Side-chain substitutions in a minibinder against an OmpR family regulator

The target is a DNA-binding response regulator of the OmpR family from Pseudorhizobium, possibly a single domain of it: METRREKIDTTFAGKAVLVVEDEYLVASMITDAFEDAGADIVGPVSDLRMALDLLNNERIRVDAATLDVKLGGEDVFPLAERLAEEGIPFVFLTGYECHFLPERFQGSPCLSKPFEPEEVVEALRPHLKTAAPV

The starting design is an 87-residue minibinder: SMTKRQKRLAELVKHPEFQRLMEEMKKKSPDVFKKVMEIIEEVMKDAGDEVVEKALKRLRELAAKVKGKDPDATWVIIILKRVLKKK

Here is the predicted structure of the unmutated complex.
């Protein structure tokens, strides 16, 4: 009866996740969690310009992103606007409360630090389903 | 000689970001700090699977105790669990 659970989760298989985080330990934990979920990692990058350059590179696919809000202050929000324009799901990670996000992002996924890295994965999972209308 | 897991743990303990979290935890949750130090020392002596699994179990129990009460301790425990889980 109590067999070991087998994880059969392919949501992130073949998906590329951009990690934008300037704290090494946090970036490492996020990267590890997404790799454990089967994703490929783009980055991690600690710089808005580097992240935008990756998005501009036609040879690099980004299917989802994690965005550290304290990446040099306001710099992350232009990236979030770009991701939204391209239909790329993302989650904000903040050392503050999520209600401090600009009004235009109040409906966006957001996690306050500290978080379990798995919470970041789960925040993006629903947005990566290949749910084609039947 | 040190295993890959012990090398990662040694590098973590030296990292300024981690040391800051440990210092804050020591101030706010000194009993948890002591237990975390004991776990680190045990794994640095013997990183065999049984020792690591016991350490992970103790860390999960400590995480439950500090959740919502000590954010620095929560981070320390999360980081340690990730380092110890990797082979």
């Amino acid at each position: 009866m109590e067999t070991r659970r087998e994880k059969i989760d392919t949501t992130f298989a073949g998906k590329a996740v951009l990690v934008v985080e300037d704290e090494y330990l946090v970036a490492s934990m996020i990267t590890d969690a997404f790799e454990d979920a089967g994703a490929d990692i783009v980055g991690p990058v600690s710089d808005l310009r580097m992240a935008l350059d990756l998005l501009n590179n036609e040879r690099i696919r980004v299917d989802a992103a994690t965005l550290d809000v304290k990446l040099g202050g306001e710099d992350v929000f232009p990236l979030a606007e770009r991701l939204a324009e391209e239909g790329i799901p993302f989650v904000f990670l903040t050392g503050y409360e999520c209600h401090f996000l600009p009004e235009r992002f109040q409906g966006s996924p957001c996690l306050s630090k500290p978080f379990e890295p798995e919470e970041v994965v789960e925040a993006l999972r629903p947005h990566l389903k290949t749910a084609a209308p039947v | 000689s040190m295993t890959k897991r012990q090398k990662r743990l040694a590098e973590l303990v030296k990292h300024p970001e981690f040391q800051r979290l440990m210092e804050e935890m020591k101030k706010k949750s000194p009993d948890v700090f002591k237990k975390v130090m004991e776990i680190i020392e045990e794994v640095m002596k013997d990183a065999g699977d049984e020792v690591v699994e016991k350490a992970l179990k103790r860390l999960r129990e400590l995480a439950a105790k500090v959740k919502g009460k000590d954010p620095d301790a929560t981070w320390v425990i999360i980081i340690l669990k990730r380092v110890l889980k990797k082979k």

The site on the target combines nonpolar and acidic side chains. Y24, L25, V26 and M29 lie on a helix, and P114 and F115 on a nearby loop, with the acids E23, D32, D36, E116 and E118 around them. Binder residues L12, H15 and E17 meet the target at Y24 and L25. The binder's fifth helix lays T74, W75, I78 and I79 across the region of M29 and the loop, while binder K81, R82 and K86 form salt bridges.

All structures and binding outcomes here are computed predictions, not measurements. Each design is built on the best so far, called the incumbent, and compared with it. Substitutions are always in the binder.

1. L12F+K86Y is predicted to be tolerated, ranking about level with the start. In the first helix, phenylalanine rests against target L25 just as leucine did. In the loop at the binder's end, tyrosine still touches target D32 but cannot keep the lysine's salt bridge. Binder R8 now pairs with D32, and binder R82 hydrogen bonds to its backbone, which may make up for the loss. The start remains the incumbent.

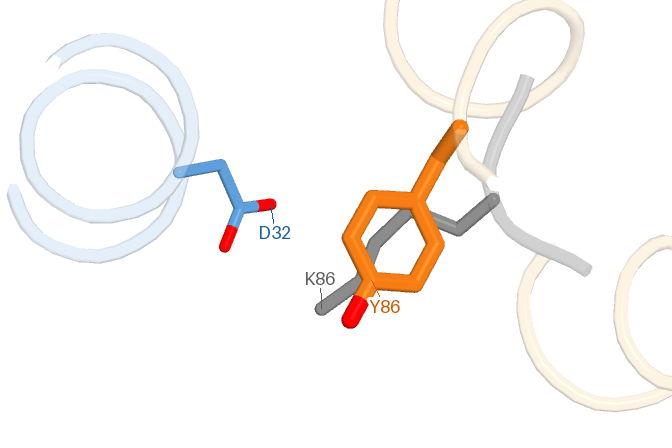
K86Y beside target D32, with the old side chain in gray, the new one in orange and the target in blue. Here and below, any dashes link polar atoms that lie close in one sampled model; a bond that most other predictions lack is treated as absent in the text.

2. I78R is predicted to destabilize the complex severely. The isoleucine, in the fifth helix, sits against target M29, E116 and P117. With arginine there, the binder cannot be placed reliably, so there are no new contacts to read. A long, charged side chain probably fits poorly in this largely nonpolar spot, even with an acid close by.

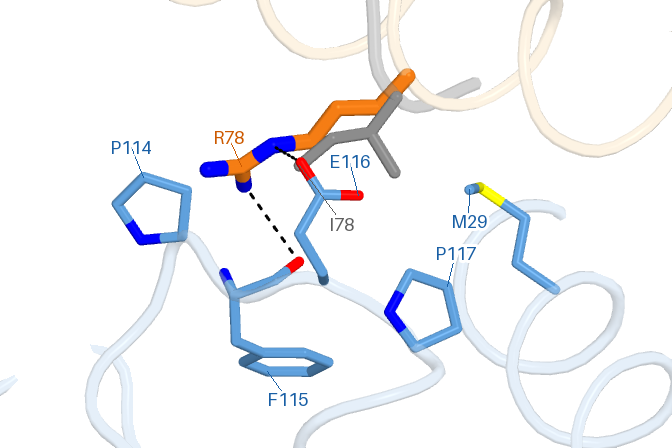
I78R with target M29, P114, F115, E116 and P117.

3. With P71I, predicted binding is essentially unchanged. The proline, early in the fifth helix, only grazes target P114, whereas isoleucine makes fuller contact. Binder R82 also gains a hydrogen bond to the backbone of target D32. These additions bring no clear benefit, and the substitution is not kept.

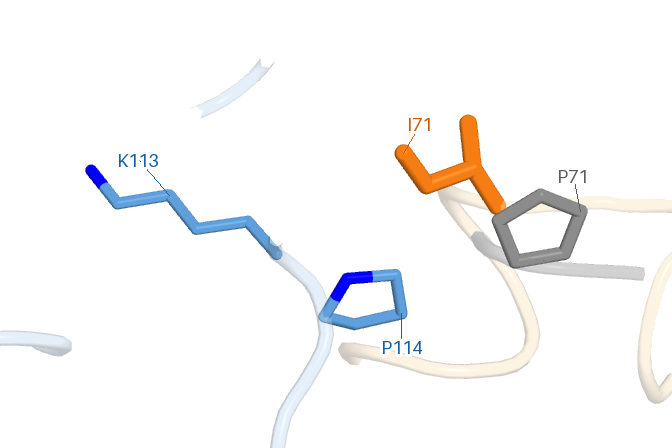
P71I next to target K113 and P114.

4. F18I+I78V is far less likely to bind, by the model. In the incumbent, F18 of the second helix just brushes target L25, while I78 lies against target M29, E116 and P117. The new design yields no trustworthy arrangement of the two chains. Valine is one carbon smaller than isoleucine and may leave that patch underfilled, which would agree with the sensitivity seen in design 2. But the F18 ring could also support the binder's own fold, so neither change can be blamed alone.

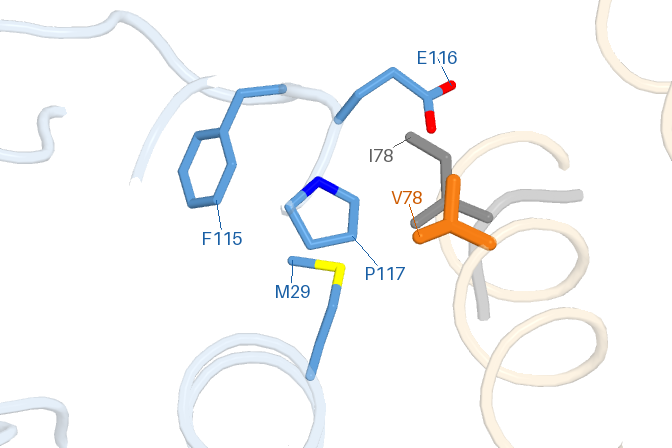
I78V with target M29, F115, E116 and P117.

5. R82W is predicted to boost binding greatly. The arginine, in the fifth helix, touched target M29, D32, A33 and P117 and formed salt bridges with D36 and E118. Tryptophan gives up those bridges, settles against S28, M29 and D32, and hydrogen bonds to D32. Its broad ring can cover the methionine while its NH serves as a donor, a combination that seems to suit this surface better than charge pairing. This design becomes the incumbent.

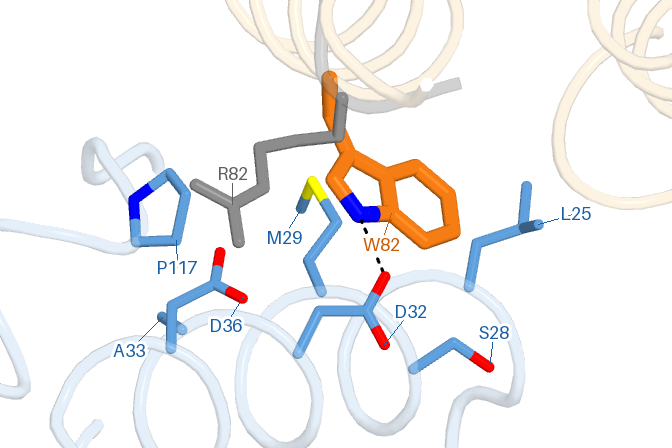
R82W among target L25, S28, M29, D32, A33, D36 and P117.

6. H15Y+W82V ranks far lower. At loop position 15, tyrosine touches target Y24 and L25, as histidine did. Valine at 82 reaches only target M29, losing S28 and D32 along with the hydrogen bond. Elsewhere, binder I78 gains contact with target P117, but binder E17 loses its contacts with target E23 and Y24. The much smaller side chain at 82 is a likely cause, though the tyrosine may contribute by disturbing nearby E17.

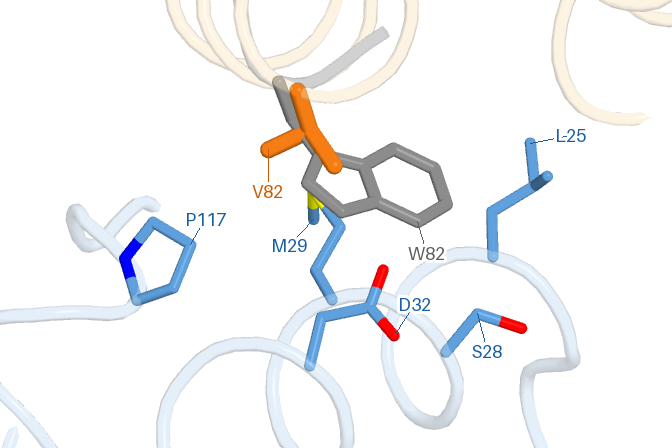
W82V with target L25, S28, M29, D32 and P117.

7. E17F+I79M is predicted to be advantageous. In the second helix, E17 lay against target E23, Y24 and L25 and hydrogen bonded to the backbone of Y24 and L25. Phenylalanine keeps only the packing with E23 and L25. In the fifth helix, I79 touched target L25 and M29, and methionine here touches just L25. Binder I78 gains target F115, while binder H15 loses target Y24. These contacts do not readily explain the gain, which might come from removing a charge near E23 or from methionine's flexibility. Both substitutions pass into the new incumbent.

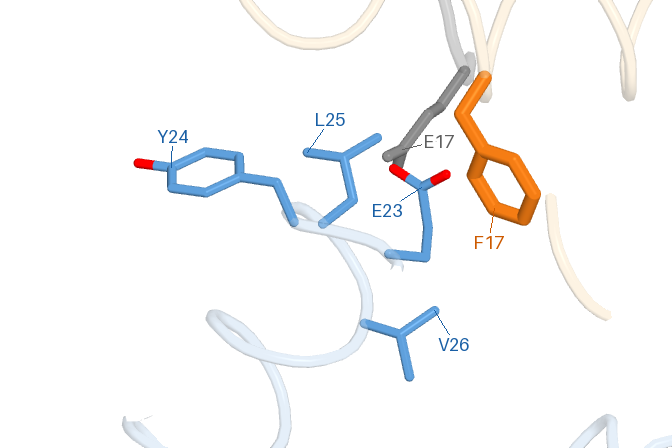
E17F beside target E23, Y24, L25 and V26.

8. W75M+W82H is predicted to diminish binding sharply. W75, in the fifth helix, spans the site from target V26 and M29 on the helix to K113, P114 and F115 on the loop. Methionine retains only P114. Histidine at 82 preserves more, keeping target M29 and the hydrogen bond to D32 while losing S28. The contacts suggest that position 75 accounts for much of the damage, although the pair does not separate the two effects.

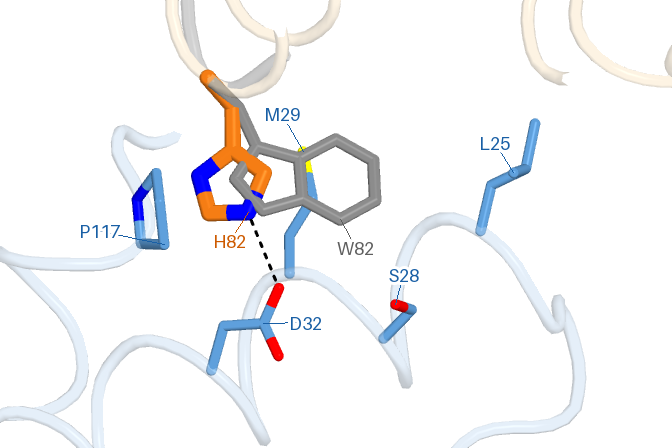
W82H with target L25, S28, M29, D32 and P117.

9. F17E+L21Y is predicted to stabilize the complex. Glutamate returns to 17 and recovers its contact with target Y24 and its hydrogen bonds to the backbone of Y24 and L25, despite lying near the like charge of target E23. One turn along the second helix, L21 had no consistent contact with the target, but tyrosine reaches E23 with a hydrogen bond. Binder H15 also regains target Y24. Together, the substitutions plausibly secure this end of the interface with well-directed polar bonds, and the design takes over as incumbent.

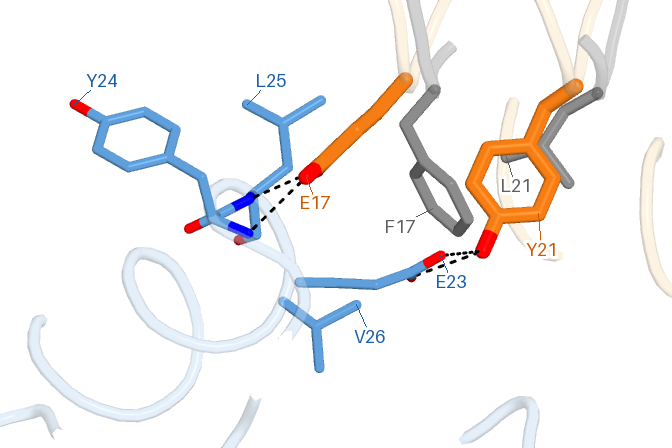
F17E+L21Y with target E23, Y24, L25 and V26.

10. E38K leaves the ranking about where it was. Position 38 is in the third helix, and neither glutamate nor lysine makes lasting contact with the target. Although the site is rich in acids, a positive charge this far from them appears to do little. The incumbent stays.

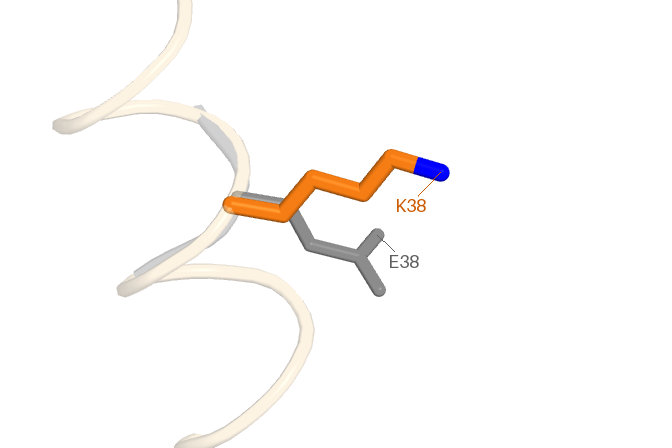
E38K, with no target residue close enough to be drawn.

11. By the model, E17K+K81N is less likely to bind. Lysine at 17 might seem a natural partner for target E23, yet it only skims E23 and L25, and it cannot accept backbone hydrogen bonds as glutamate can. In the fifth helix, asparagine at 81 loses the salt bridge to target E116. Either loss could explain the decline, and a new bridge from binder K85 to target E118 does not make up for it.

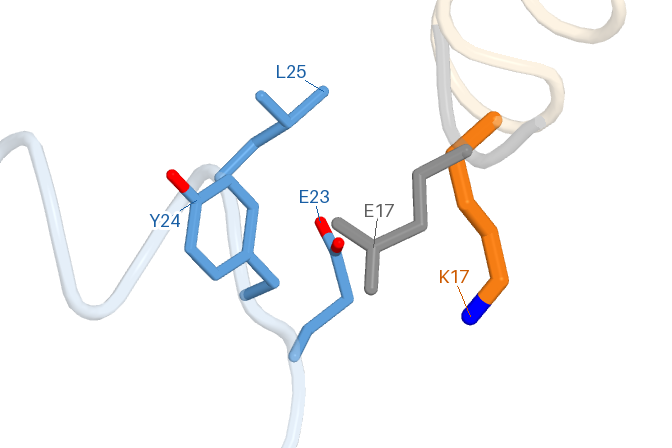
E17K near target E23, Y24 and L25.

12. E17Y+R20K ranks lower than the incumbent. Tyrosine leans on target E23 and Y24 but gives up L25 and the backbone hydrogen bonds. Position 20, also in the second helix, stays positive and does not engage the target with either side chain. That makes position 17 the likelier cause, and suggests that an aromatic ring there is no general advantage, whatever phenylalanine contributed in design 7.

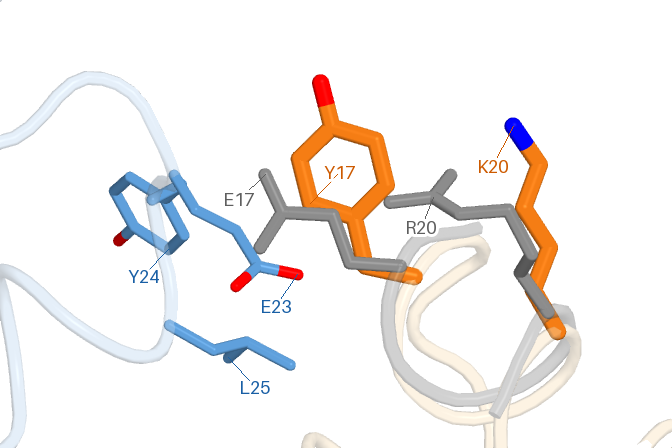
E17Y+R20K with target E23, Y24 and L25.

13. W82K+K86H is predicted to be highly damaging. Lysine at 82 touches target M29 and D32 and forms a salt bridge with D32, but loses S28. Histidine at 86 drops that position's own bridge to D32, and binder I78 loses target F115. In effect the bridge moves from one position to another while the large ring disappears, suggesting again that charge is a poor replacement for tryptophan's packing.

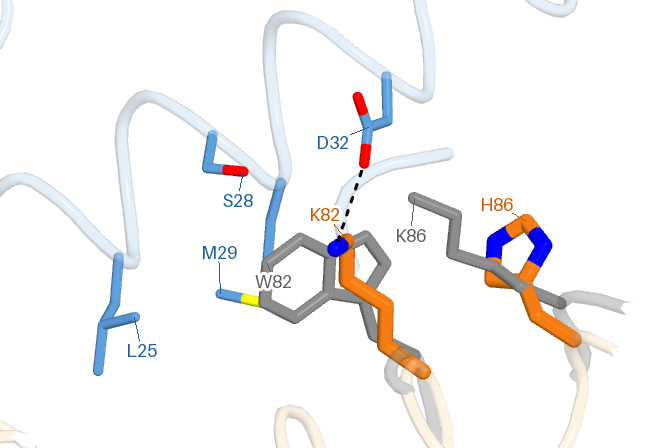
W82K+K86H with target L25, S28, M29 and D32.

14. W82N+K86R is predicted to diminish binding. The short asparagine holds on to target M29 alone, without S28 or the hydrogen bond to D32. Arginine at 86 lies against target D32 and pairs with D36, while binder K85 pairs with target E118. These salt bridges may soften the loss of the ring, but the incumbent stays ahead.

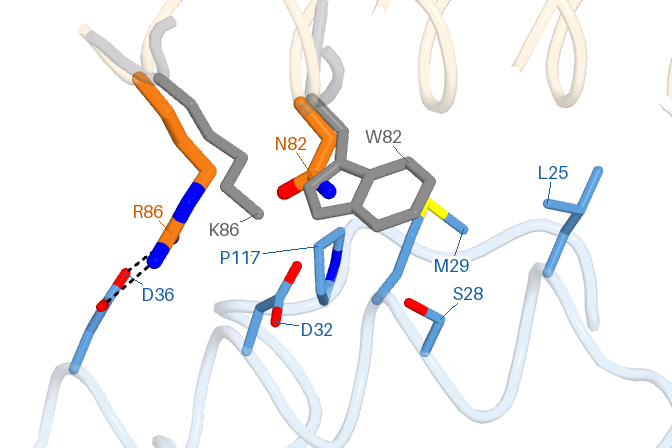
W82N+K86R among target L25, S28, M29, D32, D36 and P117.

15. E17N+W82N is predicted to destabilize the complex. Asparagine at 17 removes the like-charge pairing, hydrogen bonds to target E23 and still touches L25, but it loses Y24 and the backbone bonds. At 82, asparagine again reaches only target M29. Binder K85 and K86 gain bridges to target E118 and D36, respectively. Since W82N also appears in the previous design's decline, the separate effect of E17N remains uncertain.

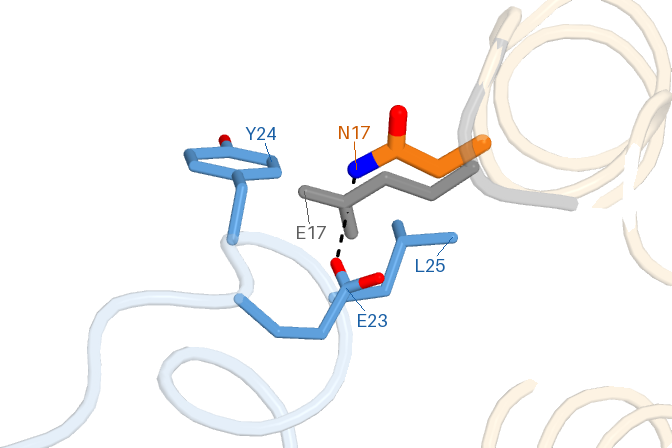
E17N beside target E23, Y24 and L25.

16. With K65E+M79I, the design ranks lower. Position 65, in the fourth helix, has no persistent target contact before or after. At 79, both the incumbent's methionine and the isoleucine touch target L25 and M29, so the contacts do not explain the result. Methionine may fit that surface more closely, consistent with design 7, but the charge reversal at 65 could also matter.

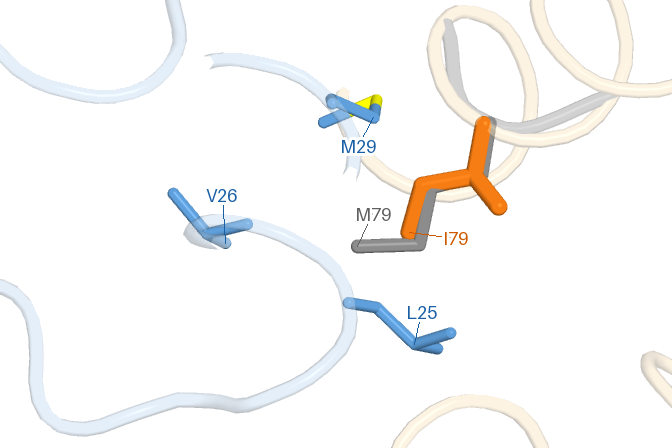
M79I with target L25, V26 and M29.

The best overall is design 9, which carries L21Y+I79M+R82W relative to the start. It ranks far higher than the start, and its interface is predicted with confidence.

Its sequence is: SMTKRQKRLAELVKHPEFQRYMEEMKKKSPDVFKKVMEIIEEVMKDAGDEVVEKALKRLRELAAKVKGKDPDATWVIIMLKWVLKKK

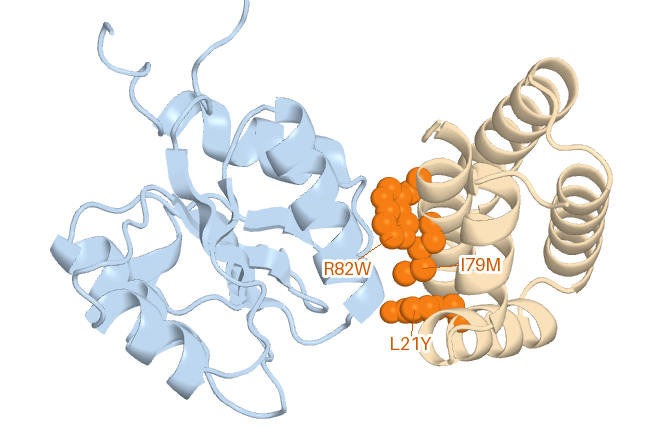
The whole final complex, with the target in pale blue, the binder in pale orange and the side chains that differ from the start as orange spheres.

Against this target, the predictions favor large nonpolar side chains along the binder's fifth helix, gathered around target M29. The clearest case is tryptophan at 82, which combines broad packing with a hydrogen bond to target D32 and is the only gain shown by a lone substitution. Binder W75 and I78 link the target's helix to its loop. Methionine appears preferable to isoleucine at 79, though that evidence comes from paired changes.

Around this core, the predictions favor well-placed polar groups: binder E17 bonding to the backbone of target Y24 and L25, together with binder Y21 reaching target E23. Binder K81 and K86 supply salt bridges to target E116 and D32, although K86 appears replaceable in the starting design. The changes to avoid are arginine at 78 and, judging from paired substitutions, smaller side chains at 75, 78 or 82 and lysine or tyrosine at 17. Above all, the predictions disfavor trading the tryptophan at 82 for salt bridges, however inviting the target's acids look.